Fitting a minibinder to a GNAT acetyltransferase

The surface covered by this binder was a patch of helices, loops and a little strand on a GNAT family acetyltransferase from Actinomycetota, where hydrophobic side chains lay beside charged ones. The binder was a helical miniprotein of 65 residues. All structures and outcomes here came from computer prediction, not measurement, and real binding may differ.

The target sequence: MYMSQSELEPRLFVAADIDSALELNNANSPSVGEIDRSQLEFLIEHSLYSFAIGTAQLHAFCITFAPGAPYTSVNYQWFSRKYSDFVYLDRIVVRENMRNQSLGAKLYAAVEQRMLKDRCAPLLTCEVNLKPPNLGSIRFHNRIGFSEVGQQDSKPGLTVSLLAKTIL

The starting binder sequence: MEAIYSLSKYMSPKSKRIFEKFLAELIEKYGEEYLEENAQWAADYLFDQVAKHDPDFQEADVIPT

At the start, the binder's first and fourth helices surrounded the target's Leu135. Binder residues Asp44, Asp48 and Glu59 formed salt bridges with the target's Arg139, and a loop at the binder's tail ran along the neighbouring surface. Each new design was made by mutating the best binder so far, the working design, and was compared with it.

The first design had methionine in place of Phe47 and alanine in place of Glu59, and it ranked lower. Phe47, in the fourth helix, had rested against the target's Arg139, while Glu59 in the tail had paired with both Arg139 and Arg143. Losing those contacts may have hurt, but the mutant could not be placed reliably on the target, and neither mutation was tested alone.

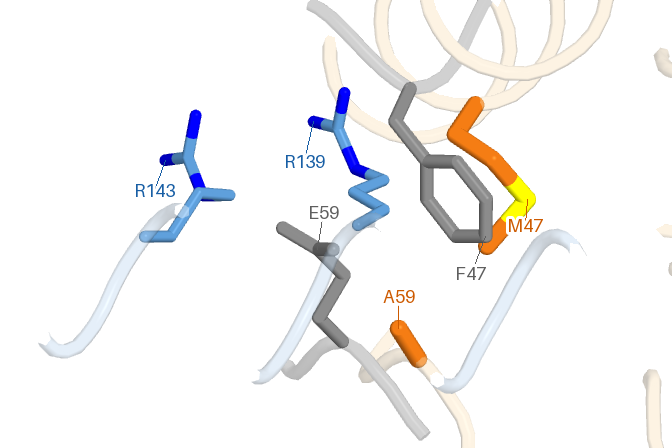
Methionine in place of Phe47 and alanine in place of Glu59 near target Arg139 and Arg143, with old side chains gray, new ones orange and target residues blue. In every panel, a dashed line is a polar contact in that particular model; some don't hold up in repeat predictions, and the text doesn't count them.

Asparagine in place of Asp44 left the ranking about the same. This fourth-helix position lost its salt bridge with the target's Arg139 but kept a backbone hydrogen bond to it, suggesting that the charge was dispensable. The working design stayed as it was.

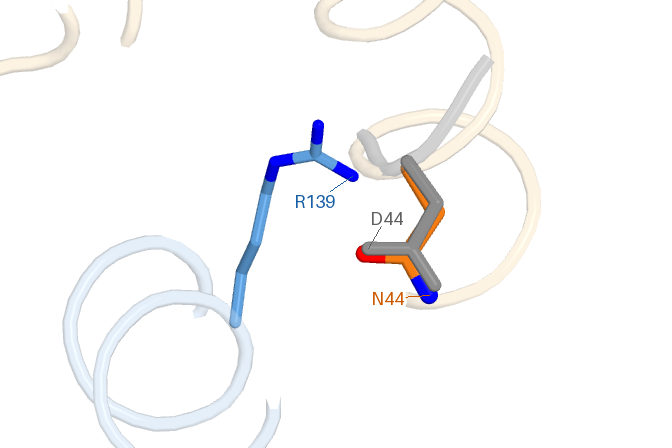
Asparagine in place of Asp44, beside target Arg139.

With aspartate in place of Gln58 and tyrosine in place of Thr65, the binder ranked higher. Both tail positions had only grazed the target. Now Asp58 hydrogen bonded to the target's Ser102, and Tyr65 lay against its Ile92, Val94, Gly104 and Tyr108, a largely hydrophobic patch suited to an aromatic ring. The binder shifted, bringing its Ala60 onto the target's Phe140 while giving up a salt bridge from Lys9 and hydrogen bonds from Tyr10. Either mutation could have driven the gain, and both entered the working design.

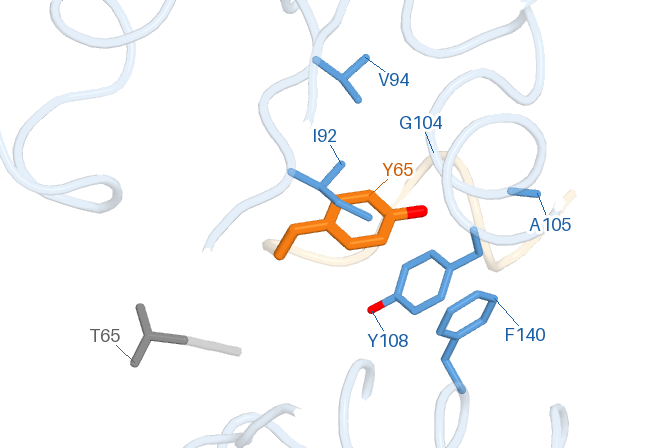
Tyrosine in place of Thr65 near target Ile92, Val94, Gly104 and Tyr108, with the old binder laid onto the new pose.

Asparagine in place of His53 was predicted to weaken binding. Neither side chain at this fourth-helix position made lasting contact with the target, so the contacts did not explain the result.

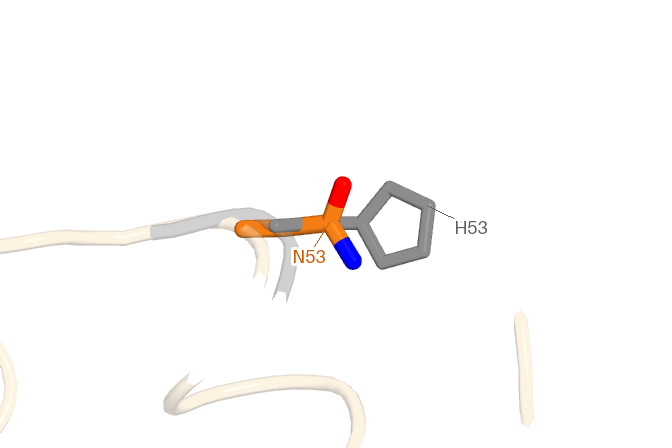
Asparagine in place of His53, with no target residue close enough to draw.

Valine in place of Ile63 ranked worse. In the tail, isoleucine had touched the target's Gly136 and Phe140 and made a backbone hydrogen bond to its Arg99. Valine kept only the Phe140 contact, and the binder's Pro64 lost its backbone bond to the target's Asn134. The longer side chain probably helped seat this stretch of loop.

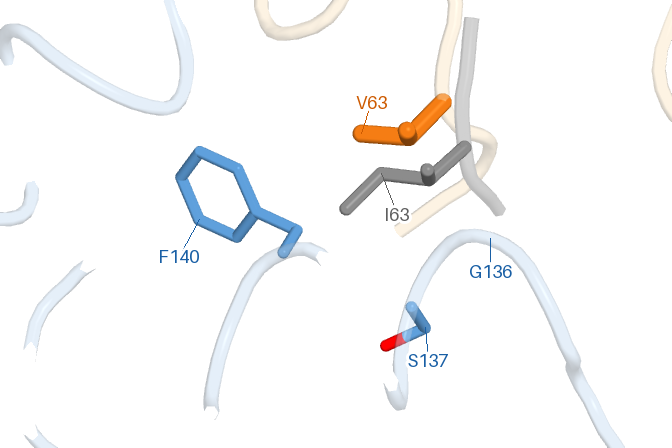
Valine in place of Ile63, near target Gly136, Ser137 and Phe140.

Putting glutamate in place of Gln40 sent the design far lower in the ranking. From the fourth helix, glutamine had packed against the target's Leu135 and Ile138 and hydrogen bonded to the Leu135 backbone. Glutamate hardly reached either. Though similar in shape, it carries a charge and lacks the amide's hydrogen bond donor, a likely reason for the drop.

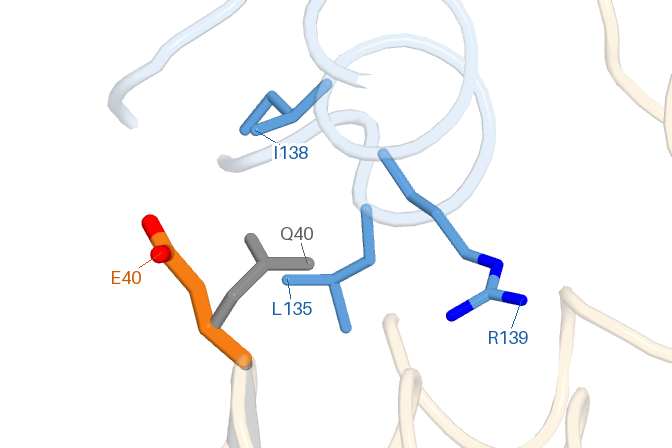
Glutamate in place of Gln40, near target Leu135, Ile138 and Arg139.

A design with leucine in place of Val62 ranked lower. Valine had only brushed the target's Arg99, and leucine found no steady partner. Some contacts formed elsewhere, but the binder's Pro64 lost its bond to the target's Asn134 and Tyr65 left the target's Gly104, so the cost may have come from a rearranged tail.

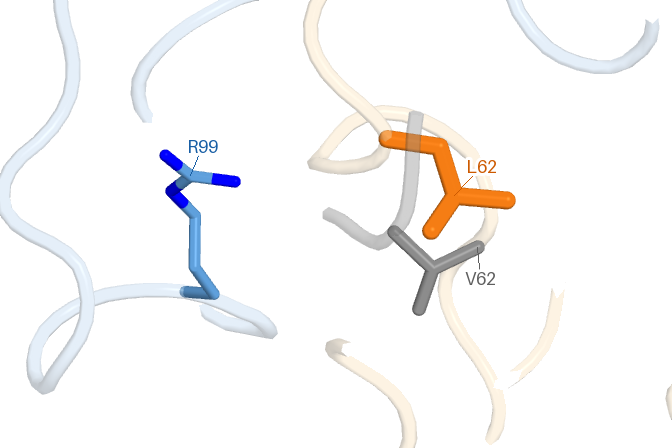
Leucine in place of Val62, beside target Arg99.

Asparagine in place of Tyr10, together with isoleucine in place of Tyr65, was predicted to weaken binding. Tyr10, in a loop, had lain against the target's Glu96 and Arg99, whereas asparagine merely skimmed Arg99. Ile65 reached the target's Ile92, Gly104 and Phe140 but not Val94 or Tyr108, and backbone bonds from binder positions 63 and 64 disappeared. Either missing ring could have mattered.

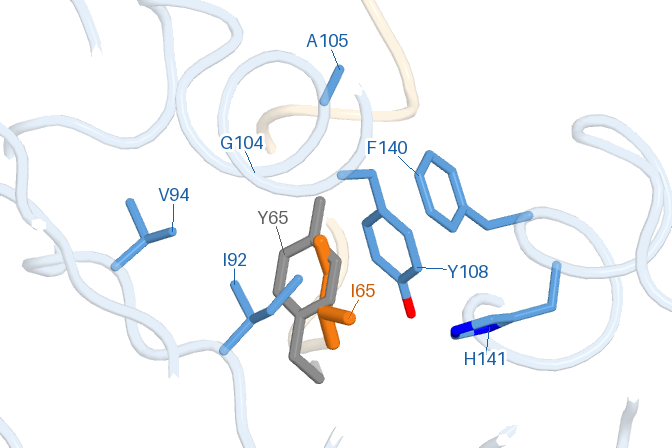
Isoleucine in place of Tyr65, near target Ile92, Val94, Gly104, Tyr108 and Phe140.

Asparagine in place of Asp44 was then tried on the current working design, and it ranked higher. A salt bridge with the target's Arg139 gave way to packing and a backbone hydrogen bond with that residue. The binder's Phe47 also gained contact with the target's Gly136, and Glu59 with its Phe140. The same mutation had made no clear difference earlier, so its value apparently depended on the altered tail and shifted pose. It was carried forward.

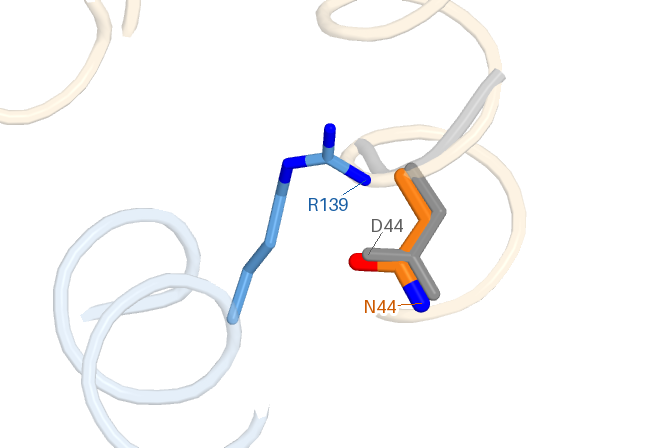
Asparagine in place of Asp44, beside target Arg139.

Threonine in place of Asn44 ranked far worse. Asparagine had fitted against the target's Arg139, but the threonine design had no trustworthy pose to compare. Threonine is shorter and branches close to the backbone, which tends to suit helices poorly, though that explanation remained a guess.

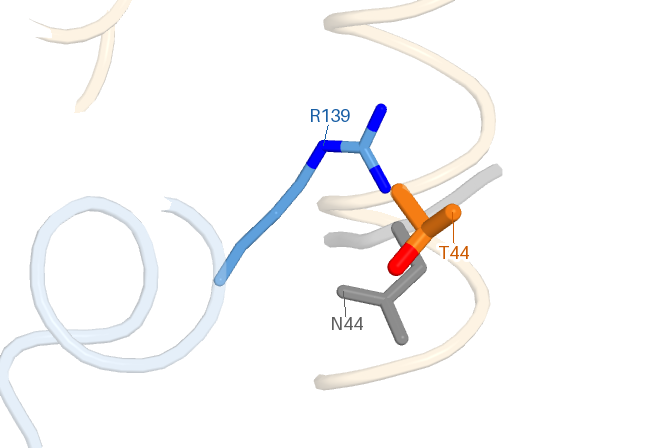
Threonine in place of Asn44, beside target Arg139.

Combining serine in place of Phe47 with asparagine in place of Asp61 was predicted to weaken binding greatly. Serine still touched the target's Arg139 but missed Gly136. In the tail, Asp61 had hydrogen bonded to the target's Arg99 and Ser102, while Asn61 retained only packing against its Asn100. The binder moved, and more of the tail's backbone bonds broke, perhaps because the large ring had braced the interface.

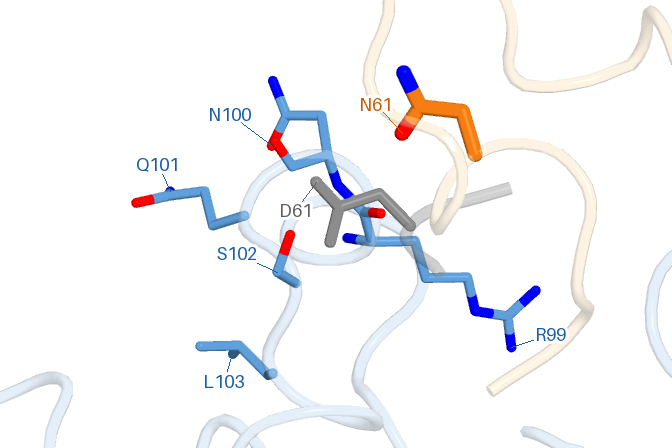
Asparagine in place of Asp61, near target Arg99, Asn100 and Ser102.

Aspartate in place of Pro64 was predicted to strengthen binding. This tail position kept its backbone bond to the target's Asn134 and added a salt bridge with Arg99. Next door, the binder's Tyr65 left the target's Val94 but gained packing on Phe140 and a backbone bond to Ser137. Both the complementary charge and release from proline's rigid ring may have helped. Asp64 joined the working design.

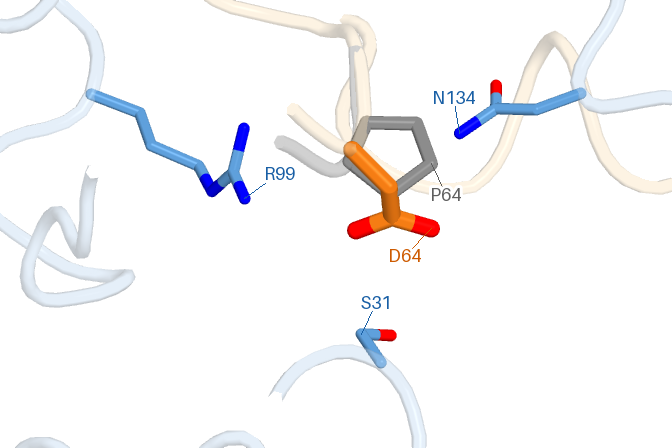
Aspartate in place of Pro64, near target Ser31, Arg99 and Asn134.

On its own, asparagine in place of Asp61 ranked about level with the working design and was not kept. It made the same contacts with the target's Arg99, Asn100 and Ser102, although the binder's Ala60 slipped off the target's Phe140. This pointed to Ser47 as the likelier problem in the earlier pair, with the caveat that the working design had since changed.

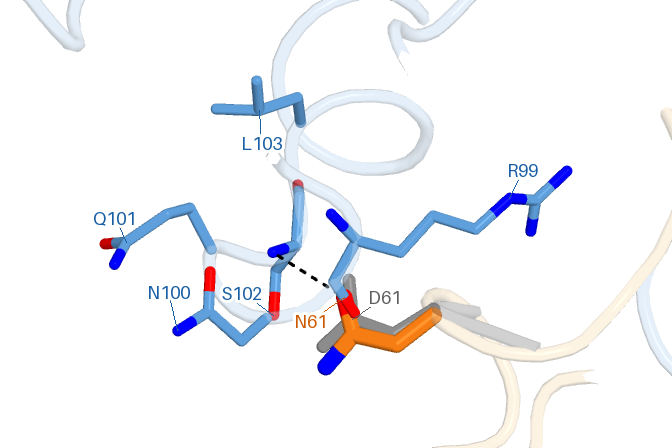
Asparagine in place of Asp61, beside target Arg99, Asn100 and Ser102.

With isoleucine in place of Gln40, the design ranked lower. The hydrogen bond to the backbone of the target's Leu135 vanished, and contact with Leu135 and Ile138 became faint. New contacts from the binder's Asn44 and Glu59 to the target's Arg139 apparently did not compensate. Like glutamate, isoleucine has no side-chain donor.

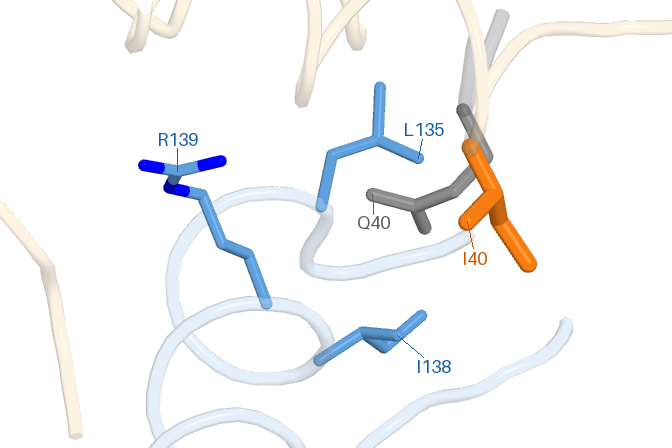
Isoleucine in place of Gln40, near target Leu135, Ile138 and Arg139.

Asparagine in place of Asp61 plus glutamine in place of Ile63 ranked far lower. The new side chains added hydrogen bonds to the target's Ser102 and Ser137, respectively. However, position 63 no longer packed against the target's Gly136, the binder's Asp64 lost its salt bridge, and Tyr65 lost its backbone bond. Since Asn61 alone had been neutral, the polar glutamine beside the target's Phe140 was the likely cause, by itself or in combination.

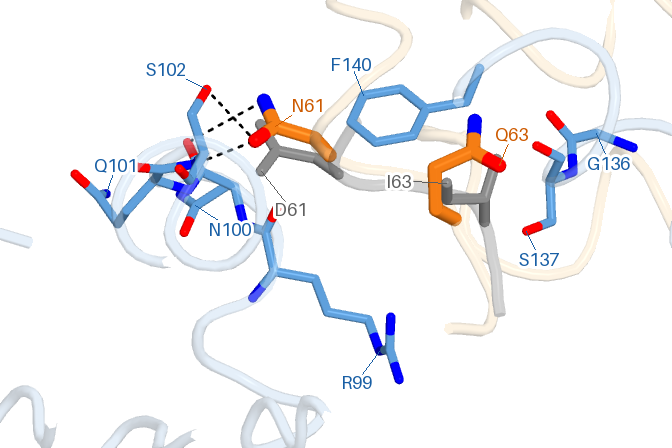
Asparagine in place of Asp61 and glutamine in place of Ile63, near target Arg99, Ser102, Gly136, Ser137 and Phe140.

A design carrying arginine in place of Asn44 and glutamate in place of Asp64 ranked far worse. Arg44 still touched the target's Arg139 but lost the backbone bond and brought like charges together. Glu64 kept the bond to the target's Asn134 without bridging to Arg99. The binder's Gln40 also came away from the target's Leu135. The two mutations' effects could not be separated.

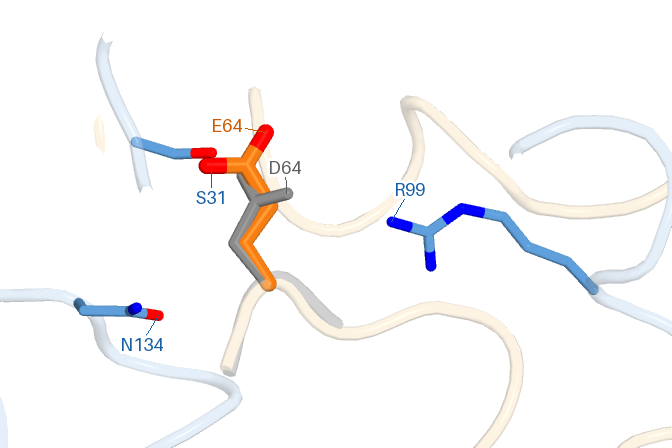
Glutamate in place of Asp64, near target Ser31, Arg99 and Asn134.

Phenylalanine in place of Leu7, paired with methionine in place of Gln40, was predicted to weaken binding sharply. Leu7, in the first helix, had joined Gln40 around the target's Leu135. A bulkier ring might have crowded that site, and methionine cannot donate glutamine's hydrogen bond, but the pose was too uncertain to confirm either idea.

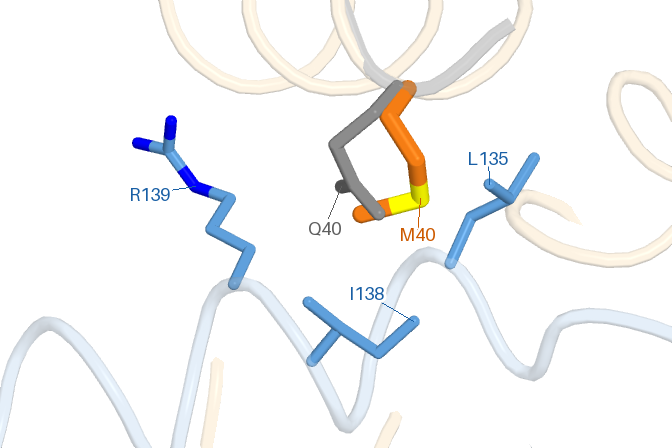
Methionine in place of Gln40 near target Leu135, Ile138 and Arg139, with the variant laid onto the earlier design's pose.

The best design overall carried Asn44, Asp58, Asp64 and Tyr65. It ranked far higher than the starting binder, and its interface was predicted with confidence.

The final binder sequence: MEAIYSLSKYMSPKSKRIFEKFLAELIEKYGEEYLEENAQWAANYLFDQVAKHDPDFDEADVIDY

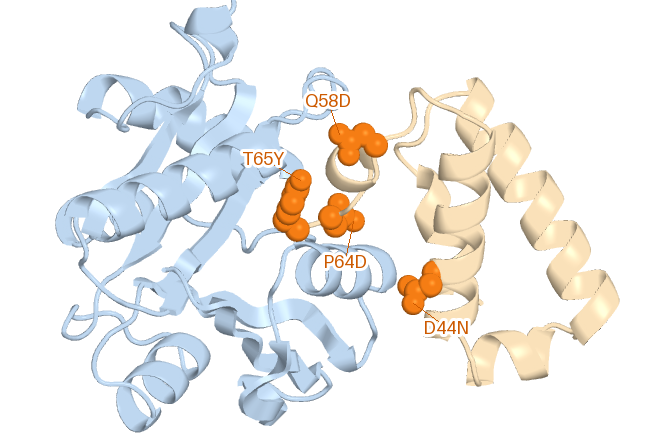
The whole final complex, with the target pale blue, the binder pale orange and the side chains that differ from the start as orange spheres.

Taken together, the predictions favored a snug enclosure of the target's Leu135 by the binder's Ala3, Leu7, Ala39 and Ala43, with glutamine at position 40 to bond to the target's backbone. Around the target's Arg139, they favored a neutral amide at binder position 44 once the tail had changed, alongside the aromatic Phe47 and the acidic Asp48 and Glu59.

In the binder's tail, they favored hydrophobic isoleucine at 63 against the target's Gly136 and Phe140, aspartate at 64 facing its Arg99, and the pairing of Asp58 near its Ser102 with Tyr65 on the patch around Ile92 and Tyr108. Binder position 61 tolerated either aspartate or asparagine as a single change. The predictions argued against replacing Gln40, shortening Ile63, enlarging Val62, or putting threonine at 44 or asparagine at 53. On the less direct evidence of paired mutations, they also disfavored a polar side chain at 63, a positive charge at 44 and the loss of the ring at 47.